# Side-chain changes in a nanobody directed at a DUF167 protein

A binder approaching exposed β-strands must cover hydrophobic side chains while accommodating the charges and backbone groups between them. This site, on a DUF167 domain-containing protein from unclassified Elusimicrobiota, poses that problem with leucine and isoleucine set among arginines, lysines and acidic loop residues.

Target sequence: MPERLVRLKVHPGSSSDRLERRGPDHYEAWVRAPALQGRANEAVLRLLRRDEAFAGKRLRLIKGALSPSKIVSVL

Starting nanobody: QVQLQESGGGLVQPGGSLRLSCAASGFISGILVMSWVRQAPGEGREWVSSILVDSGSTYYDDSVKGRFTIARDNVKNTLYLLMDSLKSDDTAVYYCTTFVWNEDRDEFEDVWGQGTQVTVSS

Every structure and outcome here is computed, with no experimental measurement behind it. Numbering runs sequentially along each chain, not by an antibody scheme.

Initially, the binder's CDR1 and CDR2 loops meet the target around Glu3 to Leu5. CDR3 lays aromatic rings against target Arg7, Lys63 and Ile71 and forms salt bridges with both basic residues. Each design changes the reference, meaning the best binder so far, and its changes carry forward only if it improves on that reference.

## 1. Serine in place of Asp106

With serine in place of Asp106 in CDR3, predicted binding is worse than the reference's. Aspartate rests against target Ser67 and hydrogen-bonds to it through the backbone. The variant cannot be placed reliably, so its contacts are unknown.

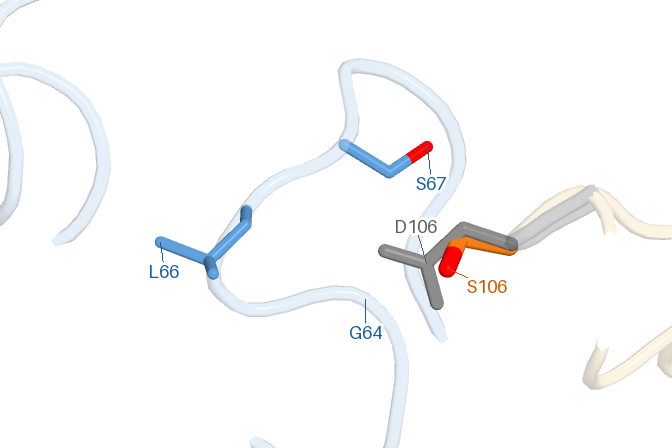
Serine (orange) in place of binder Asp106 (gray), with target Gly64, Leu66 and Ser67 (blue). Throughout, dashed lines are the polar contacts of just the one model drawn; some don't hold up in repeat predictions, and the text doesn't count them.

## 2. Glutamine in place of Trp101, tyrosine in place of Glu107

Together, these CDR3 changes greatly reduce predicted engagement. Trp101 covers target Lys63, Gly64, Ser69 and Ile71, while Glu107 hydrogen-bonds to that serine. No dependable complex emerges for the variant. Losing the broad indole may be costly, but the two effects cannot be separated.

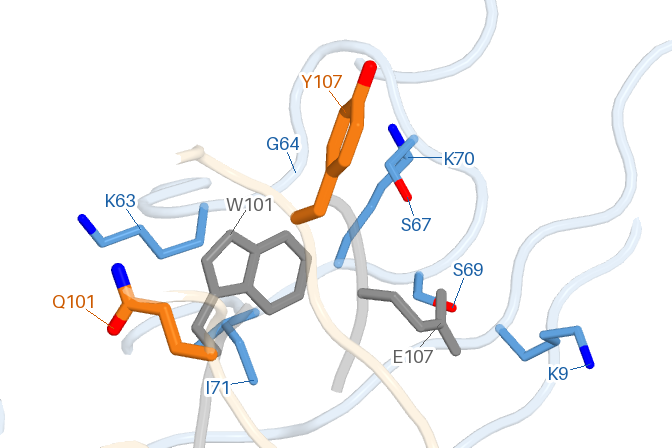
Glutamine and tyrosine in place of Trp101 and Glu107, with target Lys63, Ser69 and Ile71.

## 3. Threonine in place of Leu52, tryptophan in place of Phe99

Of the reference and this variant, the variant is the better predicted binder, and it becomes the reference. In CDR3, tryptophan keeps phenylalanine's contacts with target Arg7 and Ile71, reaches Leu5 and hydrogen-bonds to Asp25. In CDR2, threonine only grazes target Glu3, Arg4 and Leu5, where leucine packed. The larger ring and its NH donor plausibly explain the gain, although neither change is tested alone.

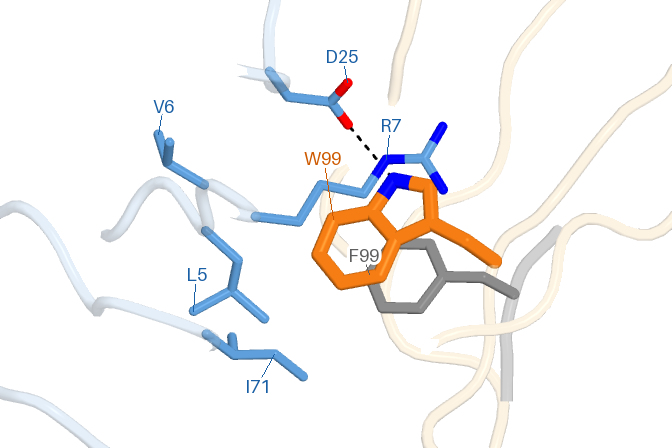
Tryptophan in place of Phe99, with target Leu5, Arg7, Asp25 and Ile71.

## 4. Tryptophan in place of Glu103

This CDR3 change is predicted to disfavor complex formation. Glutamate's salt bridge with target Lys63 gives way to a glancing contact, suggesting that charge serves this position better than bulk.

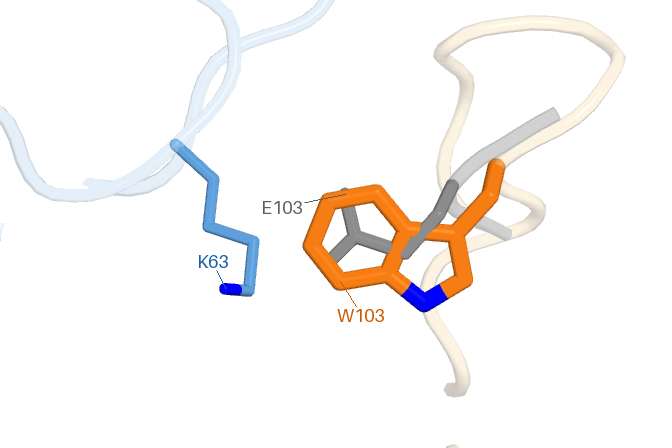
Tryptophan in place of Glu103, with target Lys63.

## 5. Arginine in place of Ser55

If arginine replaces Ser55 in CDR2, the nanobody is expected to bind about equally well. A hydrogen bond to the backbone of target Glu3 is exchanged for a salt bridge with its side chain and packing against Leu75. Repulsion from nearby target Arg60 may offset these gains.

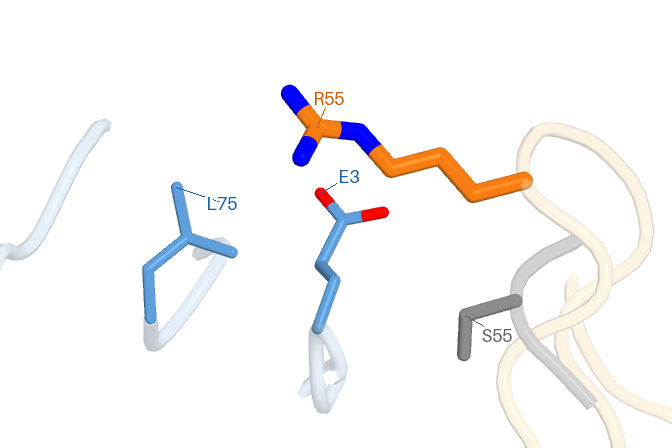
Arginine in place of Ser55, with target Glu3 and Leu75.

## 6. Methionine in place of Glu107

Against the reference, this design gives roughly equivalent predicted binding. Glutamate pairs with target Lys9 and hydrogen-bonds to Ser69, whereas methionine merely brushes the serine. Those polar contacts may be dispensable, or new CDR2 contacts with target Glu3 may compensate.

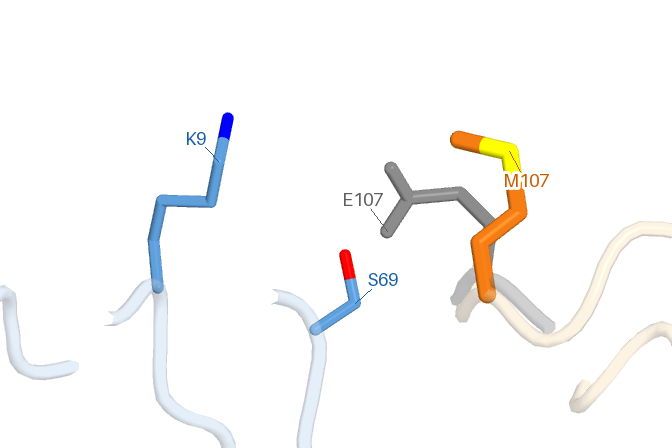
Methionine in place of Glu107, with target Lys9 and Ser69.

## 7. Isoleucine in place of Leu32, proline in place of Glu107

The modelled effect of this pair is a large loss of engagement. In the reference, Leu32 of CDR1 meets target Leu5, and Glu107 meets target Lys9 and Ser69. The variant has no trustworthy placement. Since methionine is tolerated at 107, proline's backbone constraint or isoleucine's branching seems a likelier cause than lost charge.

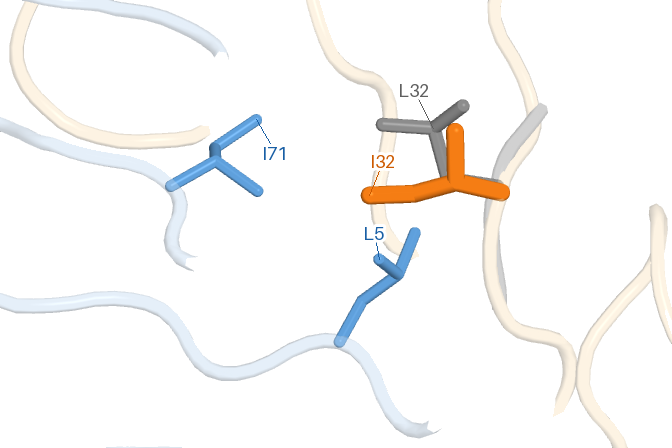
Isoleucine in place of Leu32, overlaid on the earlier design's pose, with target Leu5 and Ile71.

## 8. Asparagine in place of Ser57, phenylalanine in place of Trp99

Between this variant and the reference, the prediction strongly favors the reference. There, Ser57 of CDR2 touches target Pro2 and bonds to the Glu3 backbone, while Trp99 hydrogen-bonds to target Asp25. Phenylalanine's ring lacks that donor, but the accompanying change and an uncertain binding geometry leave the cause open.

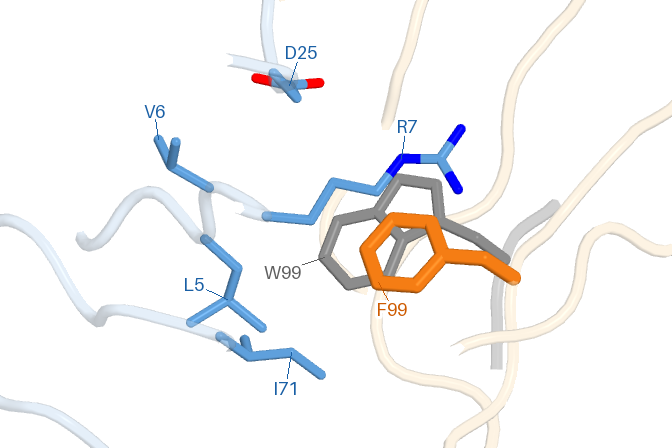
Phenylalanine in place of Trp99, with target Leu5, Arg7, Asp25 and Ile71.

## 9. Threonine in place of Ile28, proline in place of Val33

These CDR1 changes are predicted to leave complex formation essentially unaffected. Neither residue at 28 holds a lasting contact, and proline gives up only valine's faint touch on target Leu5 and Asp25, so probably little is lost.

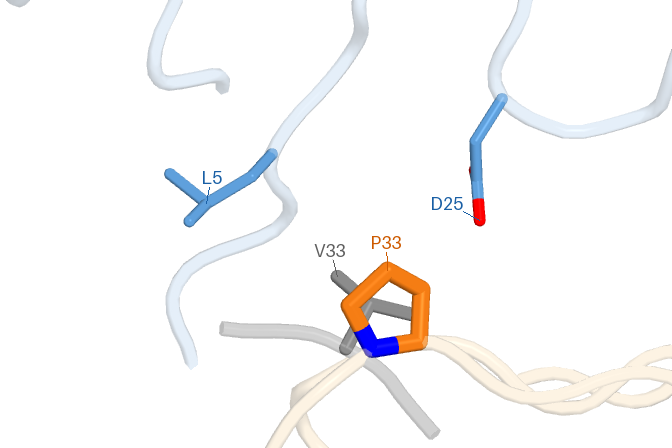
Proline in place of Val33, with target Leu5 and Asp25.

## 10. Leucine in place of Val33

If leucine replaces Val33, the nanobody is expected to bind better, and this design becomes the reference. The longer side chain packs against target Leu5, which valine scarcely reaches, while binder Leu32 shifts from there to target Lys63. Added hydrophobic reach probably accounts for the improvement.

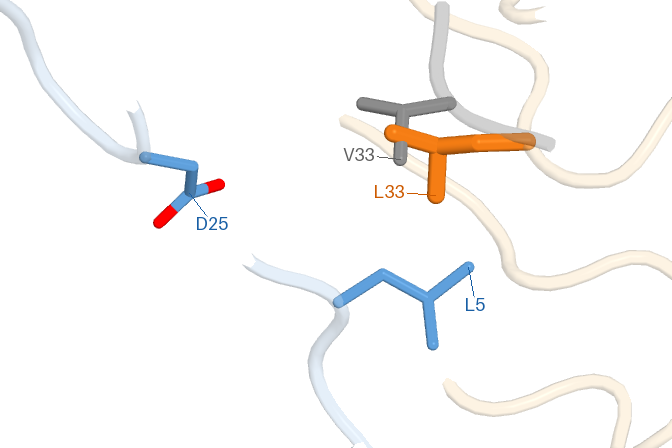
Leucine in place of Val33, with target Leu5 and Asp25.

## 11. Serine in place of Asp106

Compared with the updated reference, serine again gives worse predicted binding. The backbone hydrogen bond to target Ser67 survives but the packing against it does not, which suggests a contribution from the aspartate side chain itself.

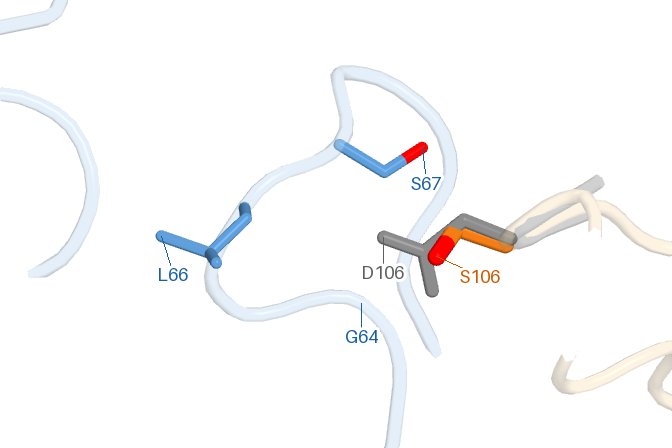
Serine in place of Asp106, with target Gly64, Leu66 and Ser67.

## 12. Tyrosine in place of Thr52

This change sharply reduces computed engagement. Threonine rests on target Leu5; tyrosine adds contact with target Arg4 and a hydrogen bond to the Leu5 backbone. However, binder Leu32, Ser55 and Ser57 lose interactions with target Lys63, Glu3 and Pro2, respectively. The large ring may push its neighbors out of position.

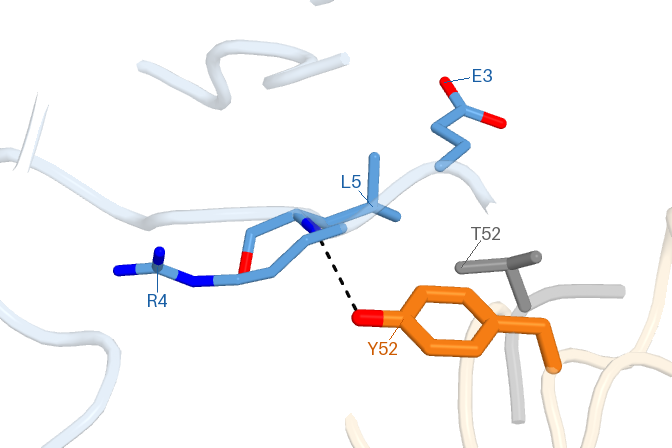
Tyrosine in place of Thr52, with target Glu3, Arg4 and Leu5.

## 13. Isoleucine in place of Leu32, phenylalanine in place of Trp99

Of this variant and the reference, the reference is by far the better predicted binder. Residue 32 leaves target Lys63 for Leu5 and Ile71. Phenylalanine touches target Arg7 and Ile71 but forfeits tryptophan's contacts with Leu5, Val6 and Asp25. Each change also appears in an earlier unfavorable pair, so either or both may be responsible.

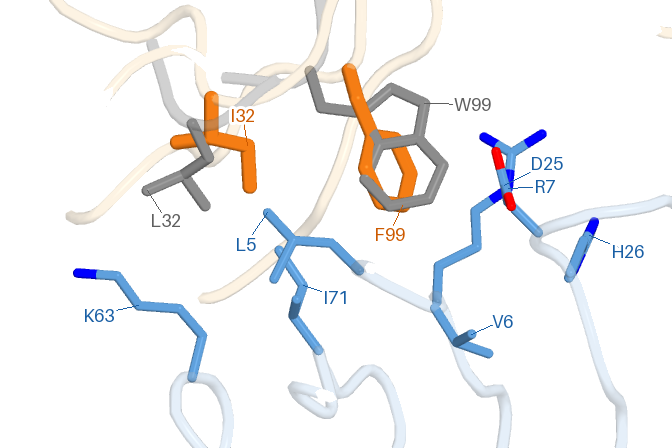
Isoleucine and phenylalanine in place of Leu32 and Trp99, with target Leu5, Asp25, Lys63 and Ile71.

## 14. Glycine in place of Tyr59

In the model, this CDR2 change leaves complex formation about as favorable as before. Tyrosine's packing against target Arg4 disappears and glycine makes no stable contact, implying that this packing contributes little.

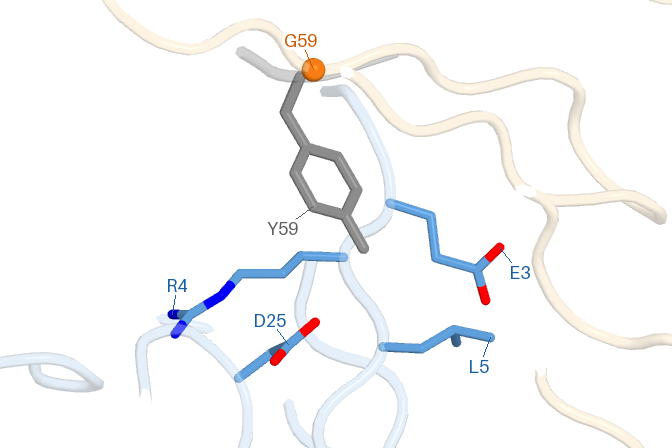
Glycine in place of Tyr59, with target Glu3, Arg4, Leu5 and Asp25.

## 15. Tyrosine in place of Leu32

If tyrosine replaces Leu32, binding is predicted to improve, making this design the reference. The ring keeps leucine's contact with target Lys63 and extends to Ile62 and Ile71. A broad aromatic face appears to suit these aliphatic strand residues.

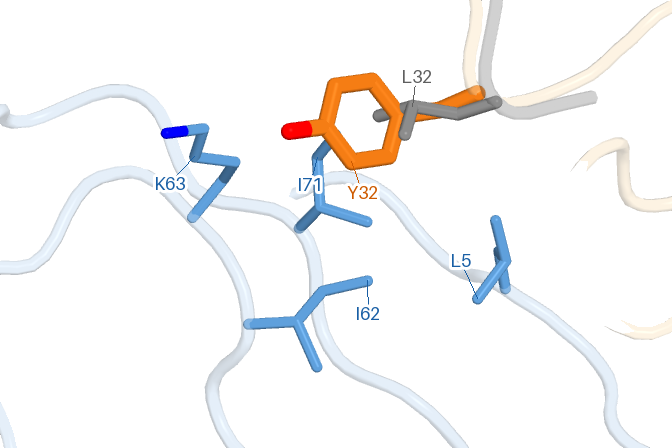
Tyrosine in place of Leu32, with target Ile62, Lys63 and Ile71.

## 16. Tyrosine in place of Asp106

Set against the reference, this design is predicted to bind worse. Tyrosine retains the backbone bond to target Ser67 but loses the packing. Binder Trp101 also loses contact with target Ser69 and Ile71, and binder Glu107 its bond to that serine, suggesting a wider disturbance of CDR3.

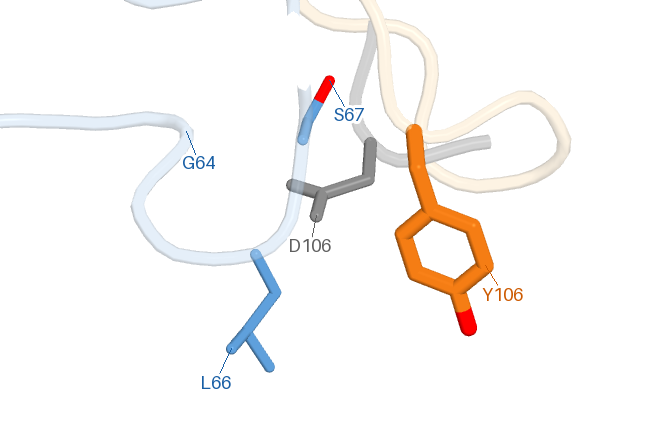
Tyrosine in place of Asp106, with target Gly64, Leu66 and Ser67.

## 17. Aspartate in place of Tyr59

This change is expected to disfavor complex formation. Tyrosine now both lies against target Arg4 and hydrogen-bonds to the Leu5 backbone, whereas aspartate maintains no contact. Because glycine is tolerated in design 14, the penalty may reflect the added charge or the loss of this newer bond.

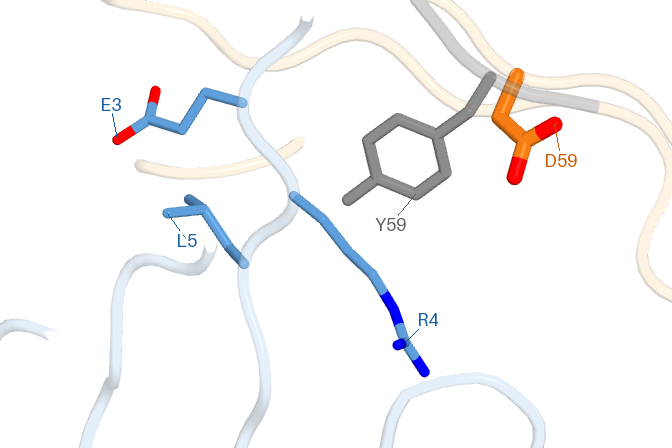
Aspartate in place of Tyr59, with target Glu3, Arg4 and Leu5.

## What the target asks of a binder

Design 15 is the best overall, with a confidently modelled interface and far better predicted binding than the start. It carries four changes: Tyr32, Leu33, Thr52 and Trp99.

Final sequence: QVQLQESGGGLVQPGGSLRLSCAASGFISGIYLMSWVRQAPGEGREWVSSITVDSGSTYYDDSVKGRFTIARDNVKNTLYLLMDSLKSDDTAVYYCTTWVWNEDRDEFEDVWGQGTQVTVSS

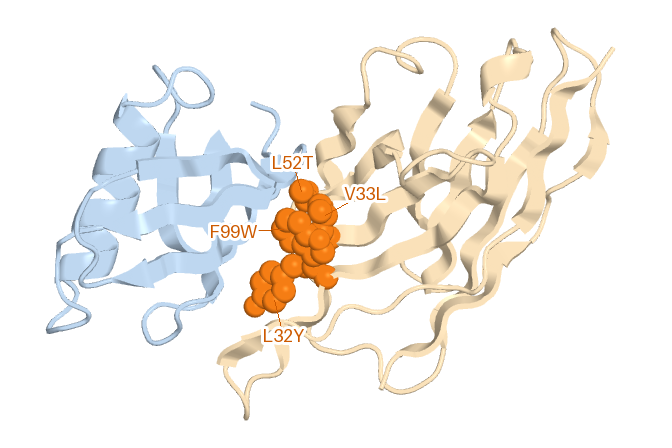
The final complex, with the target pale blue, the binder pale orange and side chains that differ from the start as orange spheres.

The predictions favor broad coverage of the target's strands. The clearest gains come from tyrosine at binder position 32, over target Ile62, Lys63 and Ile71, and leucine at 33, against target Leu5. Tryptophans at 99, reaching target Asp25, and at 101, over target Lys63 and Ile71, also appear central, although that evidence comes from paired changes.

Around this core, the predictions favor glutamate at 103 opposite target Lys63, aspartate at 106 beside target Ser67, and a compact residue such as threonine at 52. Binder Phe108 and Asp110 engage target Arg7 but remain untested, while positions 55, 59 and 107 each tolerate a substitution. The models argue against tyrosine at 52, aspartate at 59, tryptophan at 103, and serine or tyrosine at 106. More tentatively, they discourage isoleucine at 32, phenylalanine at 99 and proline at 107.